The target, a DUF5666 domain-containing protein from an unclassified Shewanella: MKKLIKNTAIIITSSLIYLSSSAIAAEIEGVISSVDNQQQTIEIHNTKLLVDNRTRIENSRMNFSDLRPGMYVEVDYIYLNNKLVATEIDLDD

The starting binder, an antibody Fv: VH: EVQLVESGGGLVQPGGSLRLSCAASGYTFTSYFMNWVRQAPGKGLEWVGWIYPLAAVTTYAADFKRRFTFSLDTSKSTAYLQMNSLRAEDTAVYYCAKENDSDEPFGGYLDVWGQGTLVTVSS VL: DIQLTQSPSSLSASVGDRVTITCSASQDINKALNWYQQKPGKAPKVLIYFADTLQSGVPSRFSGSGSGTDFTLTISSLQPEDFATYYCQQSFSFPPTFGQGTKVEIK

Predicted structure:
């Protein structure tokens, strides 16, 4: 099973357009390896992503409590306050 | 001093369009979520959506995503709310509000609000 | 969506009274609950975040408590400037939602 993920950064700067950074916004795709209920995070390939009121899951059809290890997902996320915050999670079969 | 100033409200007919502005000052505009919240006369608070200016990432409450669009002018530290296909039930005071994030595991809170701008949709 | 139900919807109280407002969530939201004050004709102002953390500049007569589904805002000794409407708001799950509000009026 392929576990490679793509990180795509959207660059918004006052100066340069071609700067790429996973510290702004990106997309990751893969299998959820773990779910932490206390921190409200999911993990994909050693990348932990916060899931909270900022995160739409399956176009509002699912909650964090529905996420399980083994699900294949596509996650849009941003970097905020030294955290990666999921903004959109879609199940991708 | 952090300040948010909304503008662009007014009277509009059903089916019409209006663009609201939220001019921000006193903080790094791109580093914090900007929220839009509305309040119909005599009613409670209703979340409309947010934009994260650094990445231009937007999210809308389900009822608005077909009719409302957020945009930015980062050189002016200004967020915009474009409202289309307006209905009488869209009559409300519209606030922009800066989100602050904490070191705690969950979400943020709206620490600075603008004064609000009134949108009236009537024939 | 997570429903927040405030109790009471309104109350009348005198200056110096202890006032307690509750907020009940339709599911466990941990401590991801914020409290806002709104005076007539004004924007809301955050009082408390993460259930029990007082925002800078907010008087110490305000306090919050709770976790899970049941939360309380307390004003230990009501002052004339505290007559307002109070809203709870959850930050646990999309979309963010507000309680219906509690109006505190002078008796």
């Amino acid at each position: 099973m392929k576990k490679l993920i793509k990180n795509t950064a959207i660059i918004i700067t006052s100066s340069l357009i071609y700067l790429s950074s996973s510290a702004i916004a990106a997309e990751i795709e893969g299998v959820i390896s773990s779910v932490d209920n206390q921190q409200q995070t999911i993990e994909i390939h050693n990348t932990k992503l916060l899931v909270d009121n900022r995160t739409r899951i399956e176009n509002s059809r699912m909650n964090f409590s529905d996420l399980r290890p083994g699900m294949y997902v596509e996650v849009d996320y941003i970097y905020l306050n030294n955290k990666l915050v999921a903004t959109e999670i879609d199940l991708d079969d | 001093e952090v300040q948010l100033v909304e503008s662009g409200g007014g009277l509009v007919q059903p089916g019409g369009s209006l663009r609201l502005s939220c001019a921000a000052s006193g903080y790094t505009f791109t580093s914090y979520f900007m929220n839009w919240v509305r309040q119909a006369p005599g009613k409670g608070l209703e979340w409309v959506g947010w934009i994260y200016p650094l990445a231009a990432v937007t999210t809308y409450a389900a009822d608005f995503k077909r009719r409302f669009t957020f945009s930015l002018d980062t050189s002016k530290s200004t967020a915009y709310l474009q409202m289309n296909s307006l209905r009488a039930e869209d009559t409300a005071v519209y606030y922009c509000a800066k989100e602050n994030d904490s070191d705690e595991p969950f979400g943020g809170y709206l620490d600075v609000w603008g004064q609000g701008t009134l949108v009236t949709v009537s024939s | 969506d997570i429903q927040l139900t405030q109790s009471p919807s309104s109350l009348s109280a005198s200056v110096g009274d202890r006032v307690t407002i509750t907020c009940s969530a339709s599911q466990d939201i941990n401590k991801a609950l914020n409290w806002y004050q709104q005076k007539p004709g004004k924007a809301p102002k955050v009082l408390i975040y993460f259930a029990d953390t007082l925002q800078s500049g907010v008087p110490s007569r305000f306090s919050g408590s709770g976790s899970g589904t049941d939360f309380t805002l307390t004003i230990s000794s009501l002052q004339p400037e505290d007559f307002a409407t109070y809203y709870c708001q959850q930050s646990f799950s999309f979309p963010p939602t507000f309680g219906q509000g509690t109006k505190v009026e002078i008796k």

The site centers on a target loop running from Asp52 to Arg56. Within it, Arg54 lies against heavy-chain Phe33 and Trp50 and forms salt bridges with heavy-chain Glu99 and Asp101, while light-chain Phe94 covers target Asn53, Thr55 and Arg56. Nearby, Ile78 and Leu80 on a target strand offer a hydrophobic surface to heavy-chain Phe33 and Tyr52.

Residues are numbered sequentially along each chain, not by an antibody scheme. All structures and outcomes here come from computational prediction, not from experiment. Each trial is compared with the baseline, the best design up to that point.

## Trial 1: heavy-chain S102P

S102P in CDR-H3 is expected to help. The serine's backbone hydrogen bonds to target Asn81 and Lys83, and proline keeps only the bond to Lys83. Heavy-chain Asp101 also loses a hydrogen bond to target Asn81, while light-chain Ser93 gains contact with target Asn63. These exchanges do not obviously add up to a gain, so the benefit may come from the proline ring holding the loop in a suitable shape. The mutation joins the baseline.

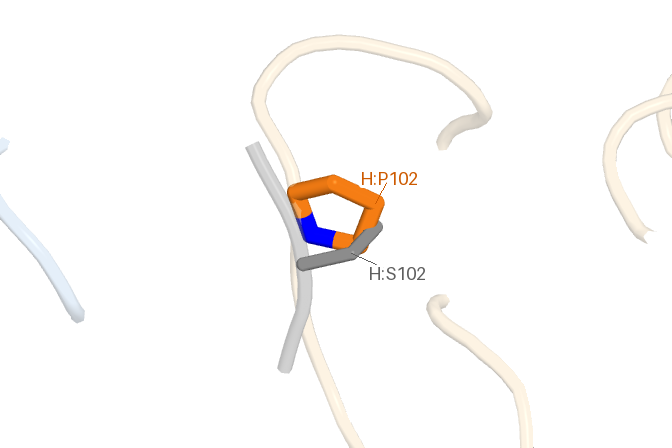
Heavy-chain S102P is shown with the old side chain in gray and the new in orange; target residues, blue in close-ups, are too distant to appear here. These views use one predicted model apiece and draw its polar contacts as dashes; a bond that most other predictions lack is treated as absent in the text.

## Trial 2: heavy-chain D103E

With D103E, the modelled interaction is essentially unchanged. This CDR-H3 aspartate has no consistent target partner in the baseline, and the longer glutamate only grazes target Lys83, without forming a salt bridge. Heavy-chain Phe106 gains contact with target Asp52, to no evident benefit. The baseline keeps Asp103.

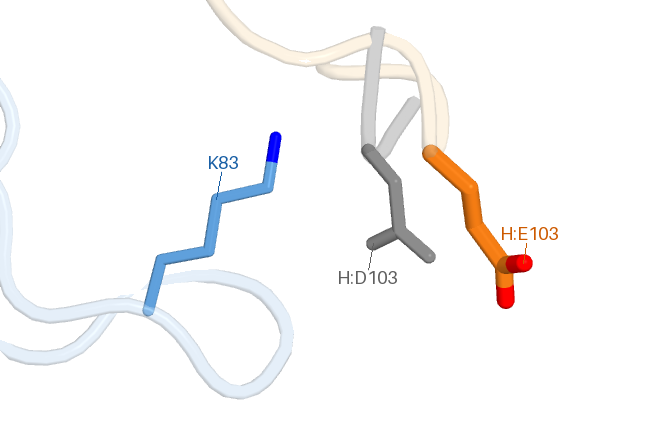
Heavy-chain D103E is shown beside target Lys83.

## Trial 3: light-chain N30R

The N30R variant, altered in CDR-L1, is a poorer predicted binder. Asparagine and arginine both hydrogen bond to the backbone of target Asn37, so the differences lie elsewhere. Heavy-chain Tyr52 gains contact with target Ile24, but heavy-chain Phe106 leaves target Gln39, and light-chain Phe92 and Ser93 leave target Phe64 and Asn63, respectively. Accommodating the long, charged arginine may disturb the neighboring packing. Asn30 stays.

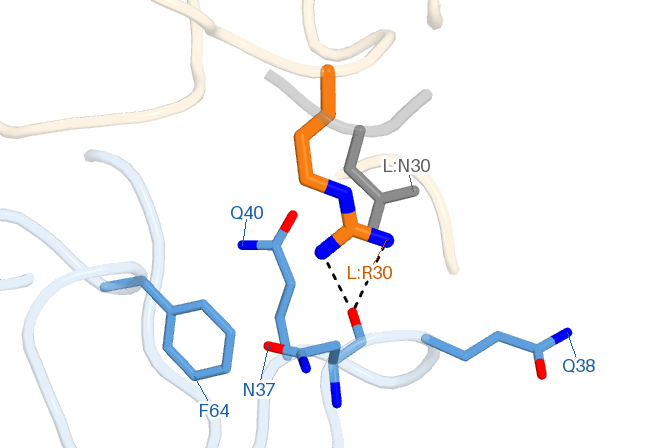
Light-chain N30R is shown with target Asn37, Gln38, Gln40 and Phe64.

## Trial 4: heavy-chain D103N

D103N is expected to hurt. Asparagine makes a hydrogen bond to target Asn81 where aspartate has no lasting contact, although heavy-chain Phe106 loses its contact with target Gln39. Since glutamate is tolerated here and the neutral amide is not, negative charge may be what counts, perhaps through a loose attraction to target Lys83. A new hydrogen bond does not guarantee a better design, and the mutation is dropped.

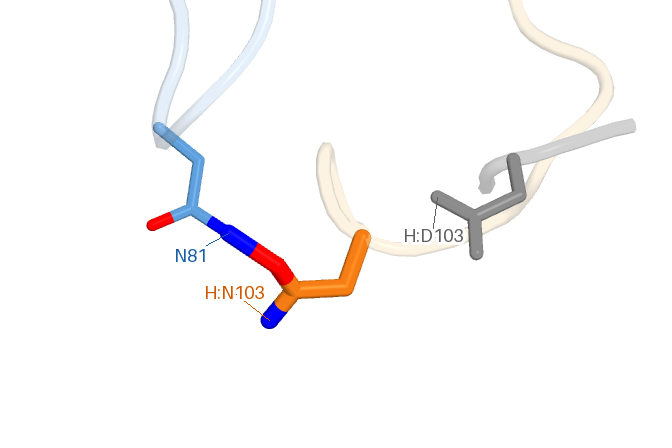
Heavy-chain D103N is shown near target Asn81, with the old binder laid onto the new pose.

## Trial 5: light-chain F94L

The modelled interaction gets much weaker with F94L in CDR-L3. Phenylalanine rests across Asn53, Thr55 and Arg56 of the central target loop. With leucine, the binder cannot be placed reliably, so its new contacts are unknown. Leucine is also hydrophobic, which suggests that this stretch of the target needs the broad, flat face of a ring. Phe94 is retained.

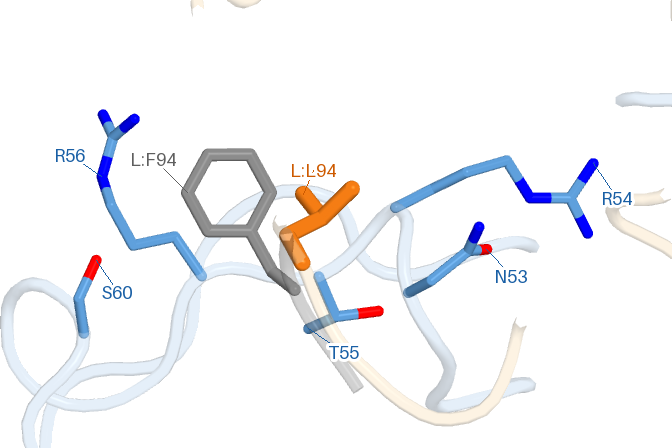
Light-chain F94L is laid onto the baseline pose, beside target Asn53, Arg54, Thr55, Arg56 and Ser60.

## Trial 6: heavy-chain A55N

A55N in CDR-H2 gives a far poorer predicted binder. Alanine lightly brushes target Ile24 and Ile78, whereas the asparagine variant has no dependable modelled arrangement on the target. One plausible reason is that a larger, polar amide fits badly beside these isoleucines, whose side chains cannot replace its hydrogen bonds to water. The baseline keeps Ala55.

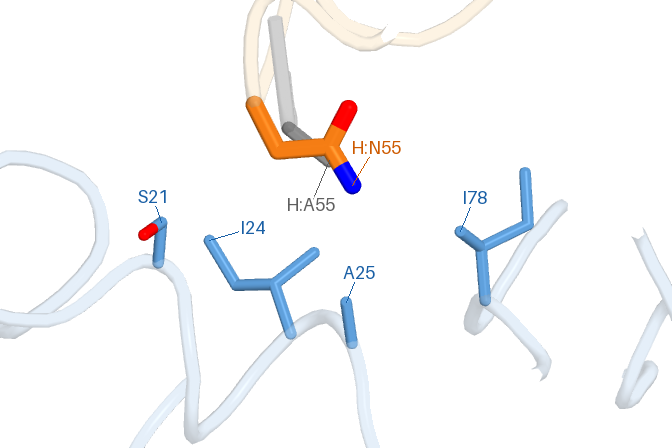
Heavy-chain A55N is laid onto the baseline pose, with target Ser21, Ile24, Ala25 and Ile78.

## Trial 7: heavy-chain L54F

L54F, also in CDR-H2, is expected to hurt badly. Leucine and phenylalanine both lie against target Ile24, so the contacts do not explain the loss. The rigid ring may suit the available space less well than the branched leucine, but that is conjecture. Leu54 remains.

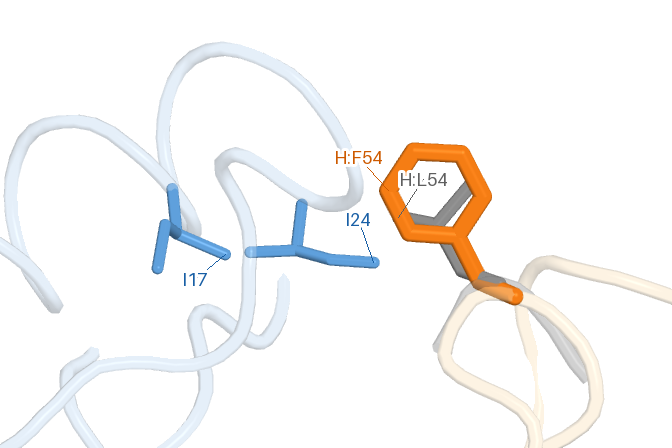
Heavy-chain L54F is shown with target Ile17 and Ile24.

## Trial 8: light-chain Q89S

Q89S in CDR-L3 leaves predicted binding about where it was. Glutamine makes only marginal contact with target Asn53, and the shorter serine has no regular partner on the target. Light-chain Ser93 also loses contact with target Asn63. The glutamine appears to contribute little directly, but shortening it offers no advantage, and the baseline stands.

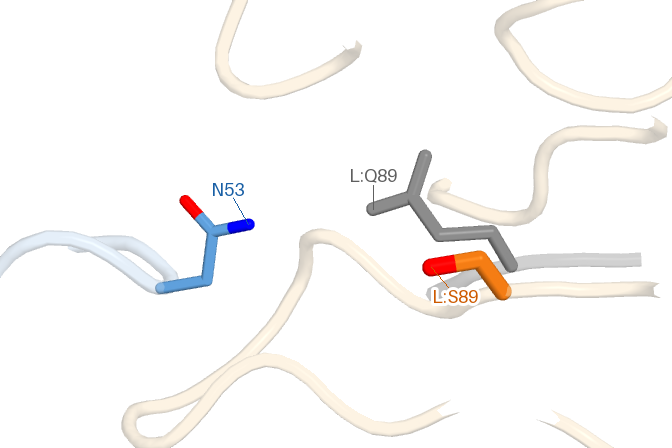
Light-chain Q89S is shown near target Asn53.

## Trial 9: heavy-chain D101E

D101E in CDR-H3 is expected neither to help nor to hurt. Both acids form salt bridges with target Arg54 and Lys83. Aspartate also touches target Leu80 and makes a backbone hydrogen bond to Asn81, whereas glutamate lies against Asn81 and Lys83. Heavy-chain Phe106 and light-chain Ser93 lose their contacts with target Gln39 and Asn63. The preserved charge pairing probably matters more than these rearrangements. Asp101 is kept.

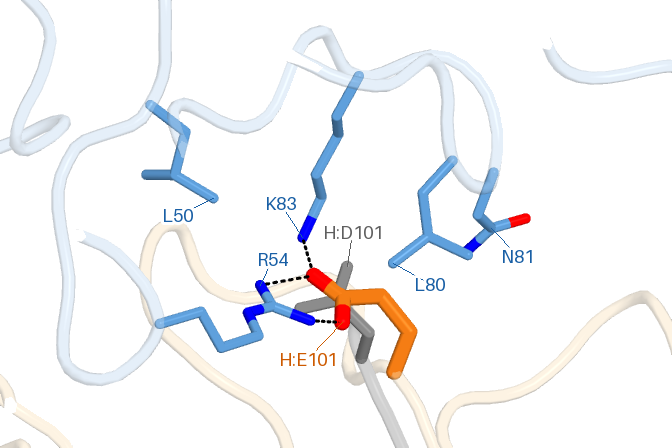
Heavy-chain D101E is shown among target Leu50, Arg54, Leu80, Asn81 and Lys83.

## Trial 10: heavy-chain G108S

The modelled interaction gets stronger with G108S in CDR-H3. Glycine just reaches target Arg54, and serine skims both Asn53 and Arg54. Meanwhile, heavy-chain Phe106 parts from target Gln39 and light-chain Ser93 from target Asn63. So faint a new contact hardly explains the gain, and serine may instead act by limiting the backbone freedom that glycine allows. The baseline now carries heavy-chain S102P+G108S.

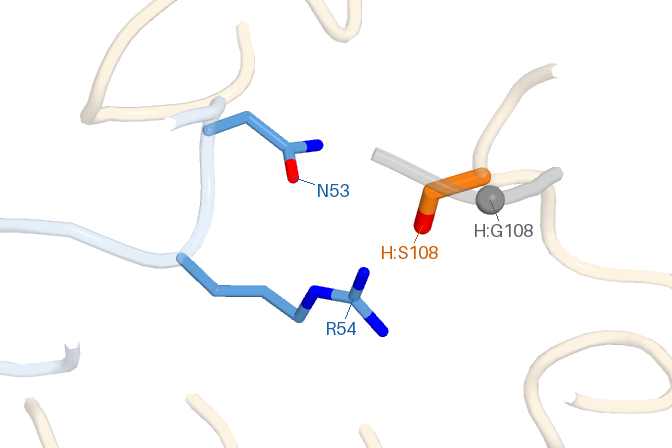
Heavy-chain G108S is shown beside target Asn53 and Arg54.

## Trial 11: heavy-chain Y52F

The Y52F variant is a predicted binder on a par with the baseline. Removing the hydroxyl from this CDR-H2 tyrosine eliminates a hydrogen bond to the backbone of target Tyr79, but the ring still covers target Ile78 and Leu80. Hydrophobic packing therefore seems to be the residue's main contribution. The hydrogen bond may do little more than repay the cost of taking the hydroxyl out of water. Tyr52 stays.

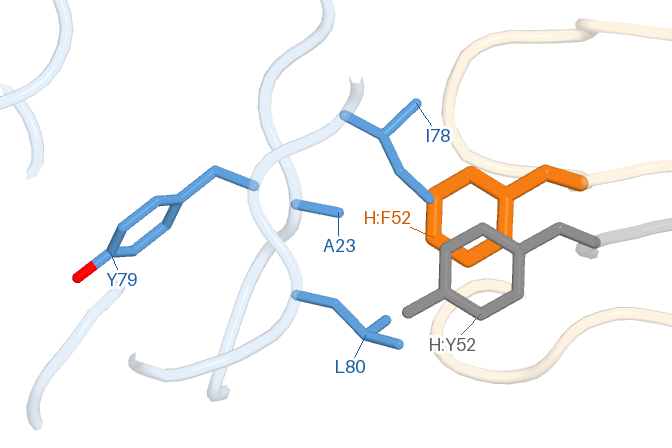
Heavy-chain Y52F is shown with target Ala23, Ile78, Tyr79 and Leu80.

## Trial 12: light-chain N30R

On the baseline that includes heavy-chain G108S, N30R is again expected to hurt. Asparagine hydrogen bonds to the backbone of target Asn37, and arginine still bonds to that residue. Heavy-chain Ser108 even gains a hydrogen bond to target Asn53. The packing losses of trial 3 do not recur, so they cannot be a general explanation. Arginine's size or charge may be at fault in both cases, though the contacts do not show how. The mutation is discarded.

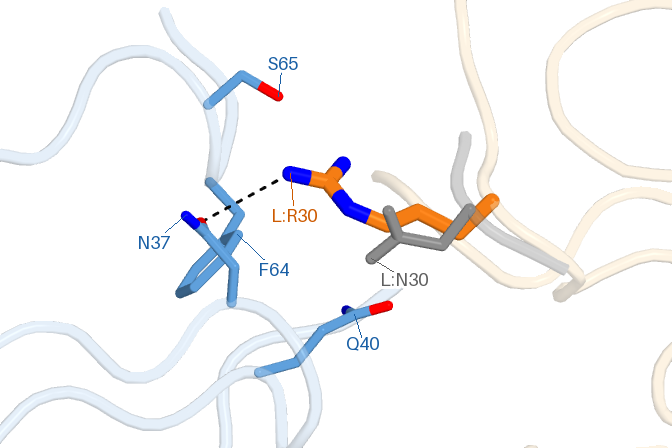
Light-chain N30R is shown with target Asn37, Gln40, Phe64 and Ser65.

## Trial 13: heavy-chain E99Q

E99Q in CDR-H3 weakens the modelled interaction. Glutamate forms a salt bridge with target Arg54, whereas glutamine, similar in shape but neutral, only brushes Asn53 and Arg54. The binder also shifts on the target. Heavy-chain Asp101 picks up a salt bridge to target Arg54, contact with Leu80 and a hydrogen bond to Asn81. In exchange, heavy-chain Trp50 and Pro102 leave target Thr87 and Leu80, and heavy-chain Tyr60 loses its backbone hydrogen bond to target Arg56. An acid elsewhere in the loop apparently cannot make up for Glu99, which is retained.

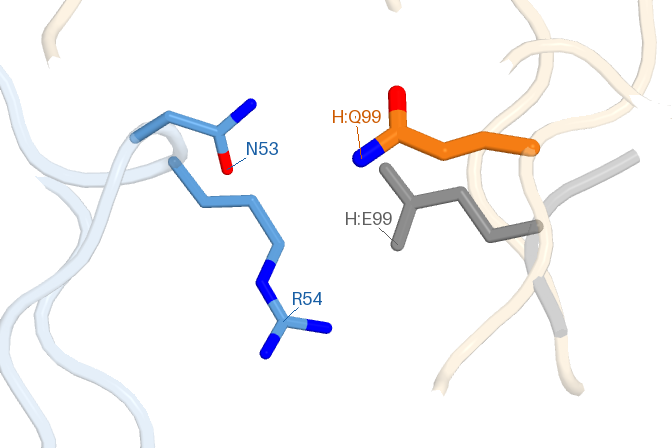
Heavy-chain E99Q is shown beside target Asn53 and Arg54.

## Trial 14: light-chain S93A

S93A in CDR-L3 yields a better predicted binder. Serine sits at the fringe of target Asp52, Asn53 and Asn63 without hydrogen bonding to them, while alanine settles against Asn63. Removing a hydroxyl that has no target partner may allow a closer fit at a lower cost in lost hydration. The gain comes even though heavy-chain Tyr60 loses its backbone hydrogen bond to target Arg56. The mutation is carried forward.

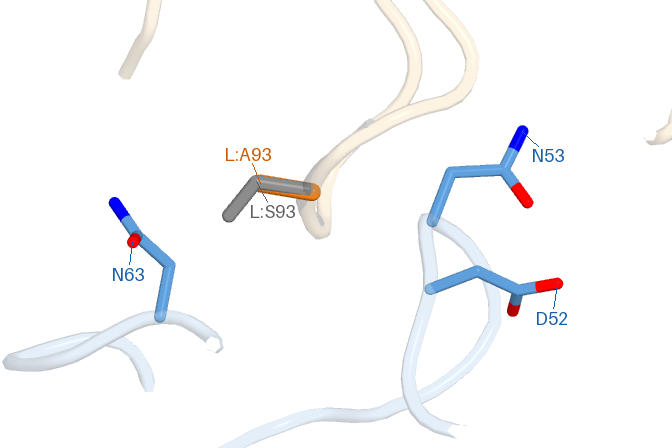
Light-chain S93A is shown with target Asp52, Asn53 and Asn63.

## Trial 15: light-chain A93W

With A93W, the modelled interaction becomes far weaker. Alanine fits against target Asn63, but the tryptophan variant yields no trustworthy placement from which to read contacts. Taken together, serine, alanine and tryptophan suggest a tight space that accepts a methyl group and has no room for an indole ring. Ala93 stays.

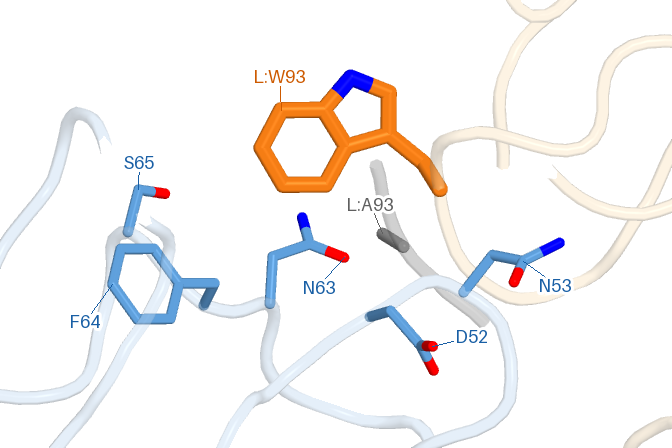
Light-chain A93W is laid onto the baseline pose, among target Asp52, Asn53, Asn63, Phe64 and Ser65.

## The resulting design and its interface

The best design combines heavy-chain S102P+G108S with light-chain S93A. It is a far better predicted binder than the starting Fv, and its interface is modelled with confidence.

Its sequence: VH: EVQLVESGGGLVQPGGSLRLSCAASGYTFTSYFMNWVRQAPGKGLEWVGWIYPLAAVTTYAADFKRRFTFSLDTSKSTAYLQMNSLRAEDTAVYYCAKENDPDEPFGSYLDVWGQGTLVTVSS VL: DIQLTQSPSSLSASVGDRVTITCSASQDINKALNWYQQKPGKAPKVLIYFADTLQSGVPSRFSGSGSGTDFTLTISSLQPEDFATYYCQQSFAFPPTFGQGTKVEIK

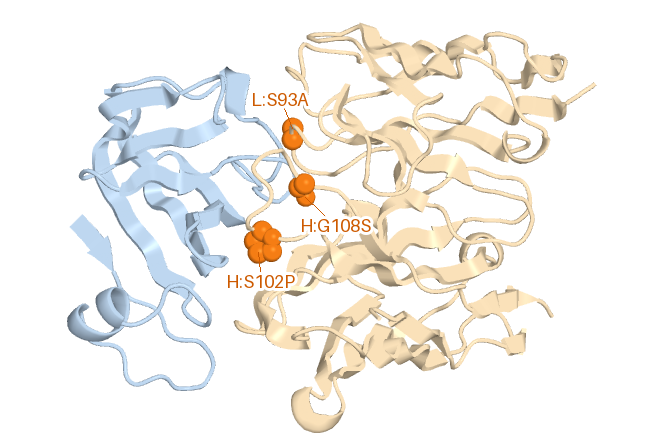
The whole final complex is shown with the target in pale blue, the binder in pale orange and the side chains that differ from the start as orange spheres.

The predictions favor a binder that meets the central target loop with aromatic rings and a well-placed acid. Heavy-chain Phe33 and Trp50 lie against target Arg54, heavy-chain Glu99 pairs with its charge, and light-chain Phe94 spans target Asn53, Thr55 and Arg56. Over target Ile78 and Leu80, either tyrosine or phenylalanine serves at heavy-chain position 52. Either acid is accepted at heavy-chain positions 101 and 103, and in the final model Asp103 hydrogen bonds to target Asn81.

Around this core, the predicted gains come from compact residues: proline at heavy-chain 102, against target Leu80 and Asn81; serine at heavy-chain 108; and alanine at light-chain 93, against target Asn63. The predictions disfavor neutralizing heavy-chain Glu99 or Asp103 and exchanging the ring of light-chain Phe94 for leucine. They also argue against the larger side chains tried at heavy-chain 54 and 55 and light-chain 30 and 93, where leucine, alanine, asparagine and alanine, respectively, are expected to suit this target better.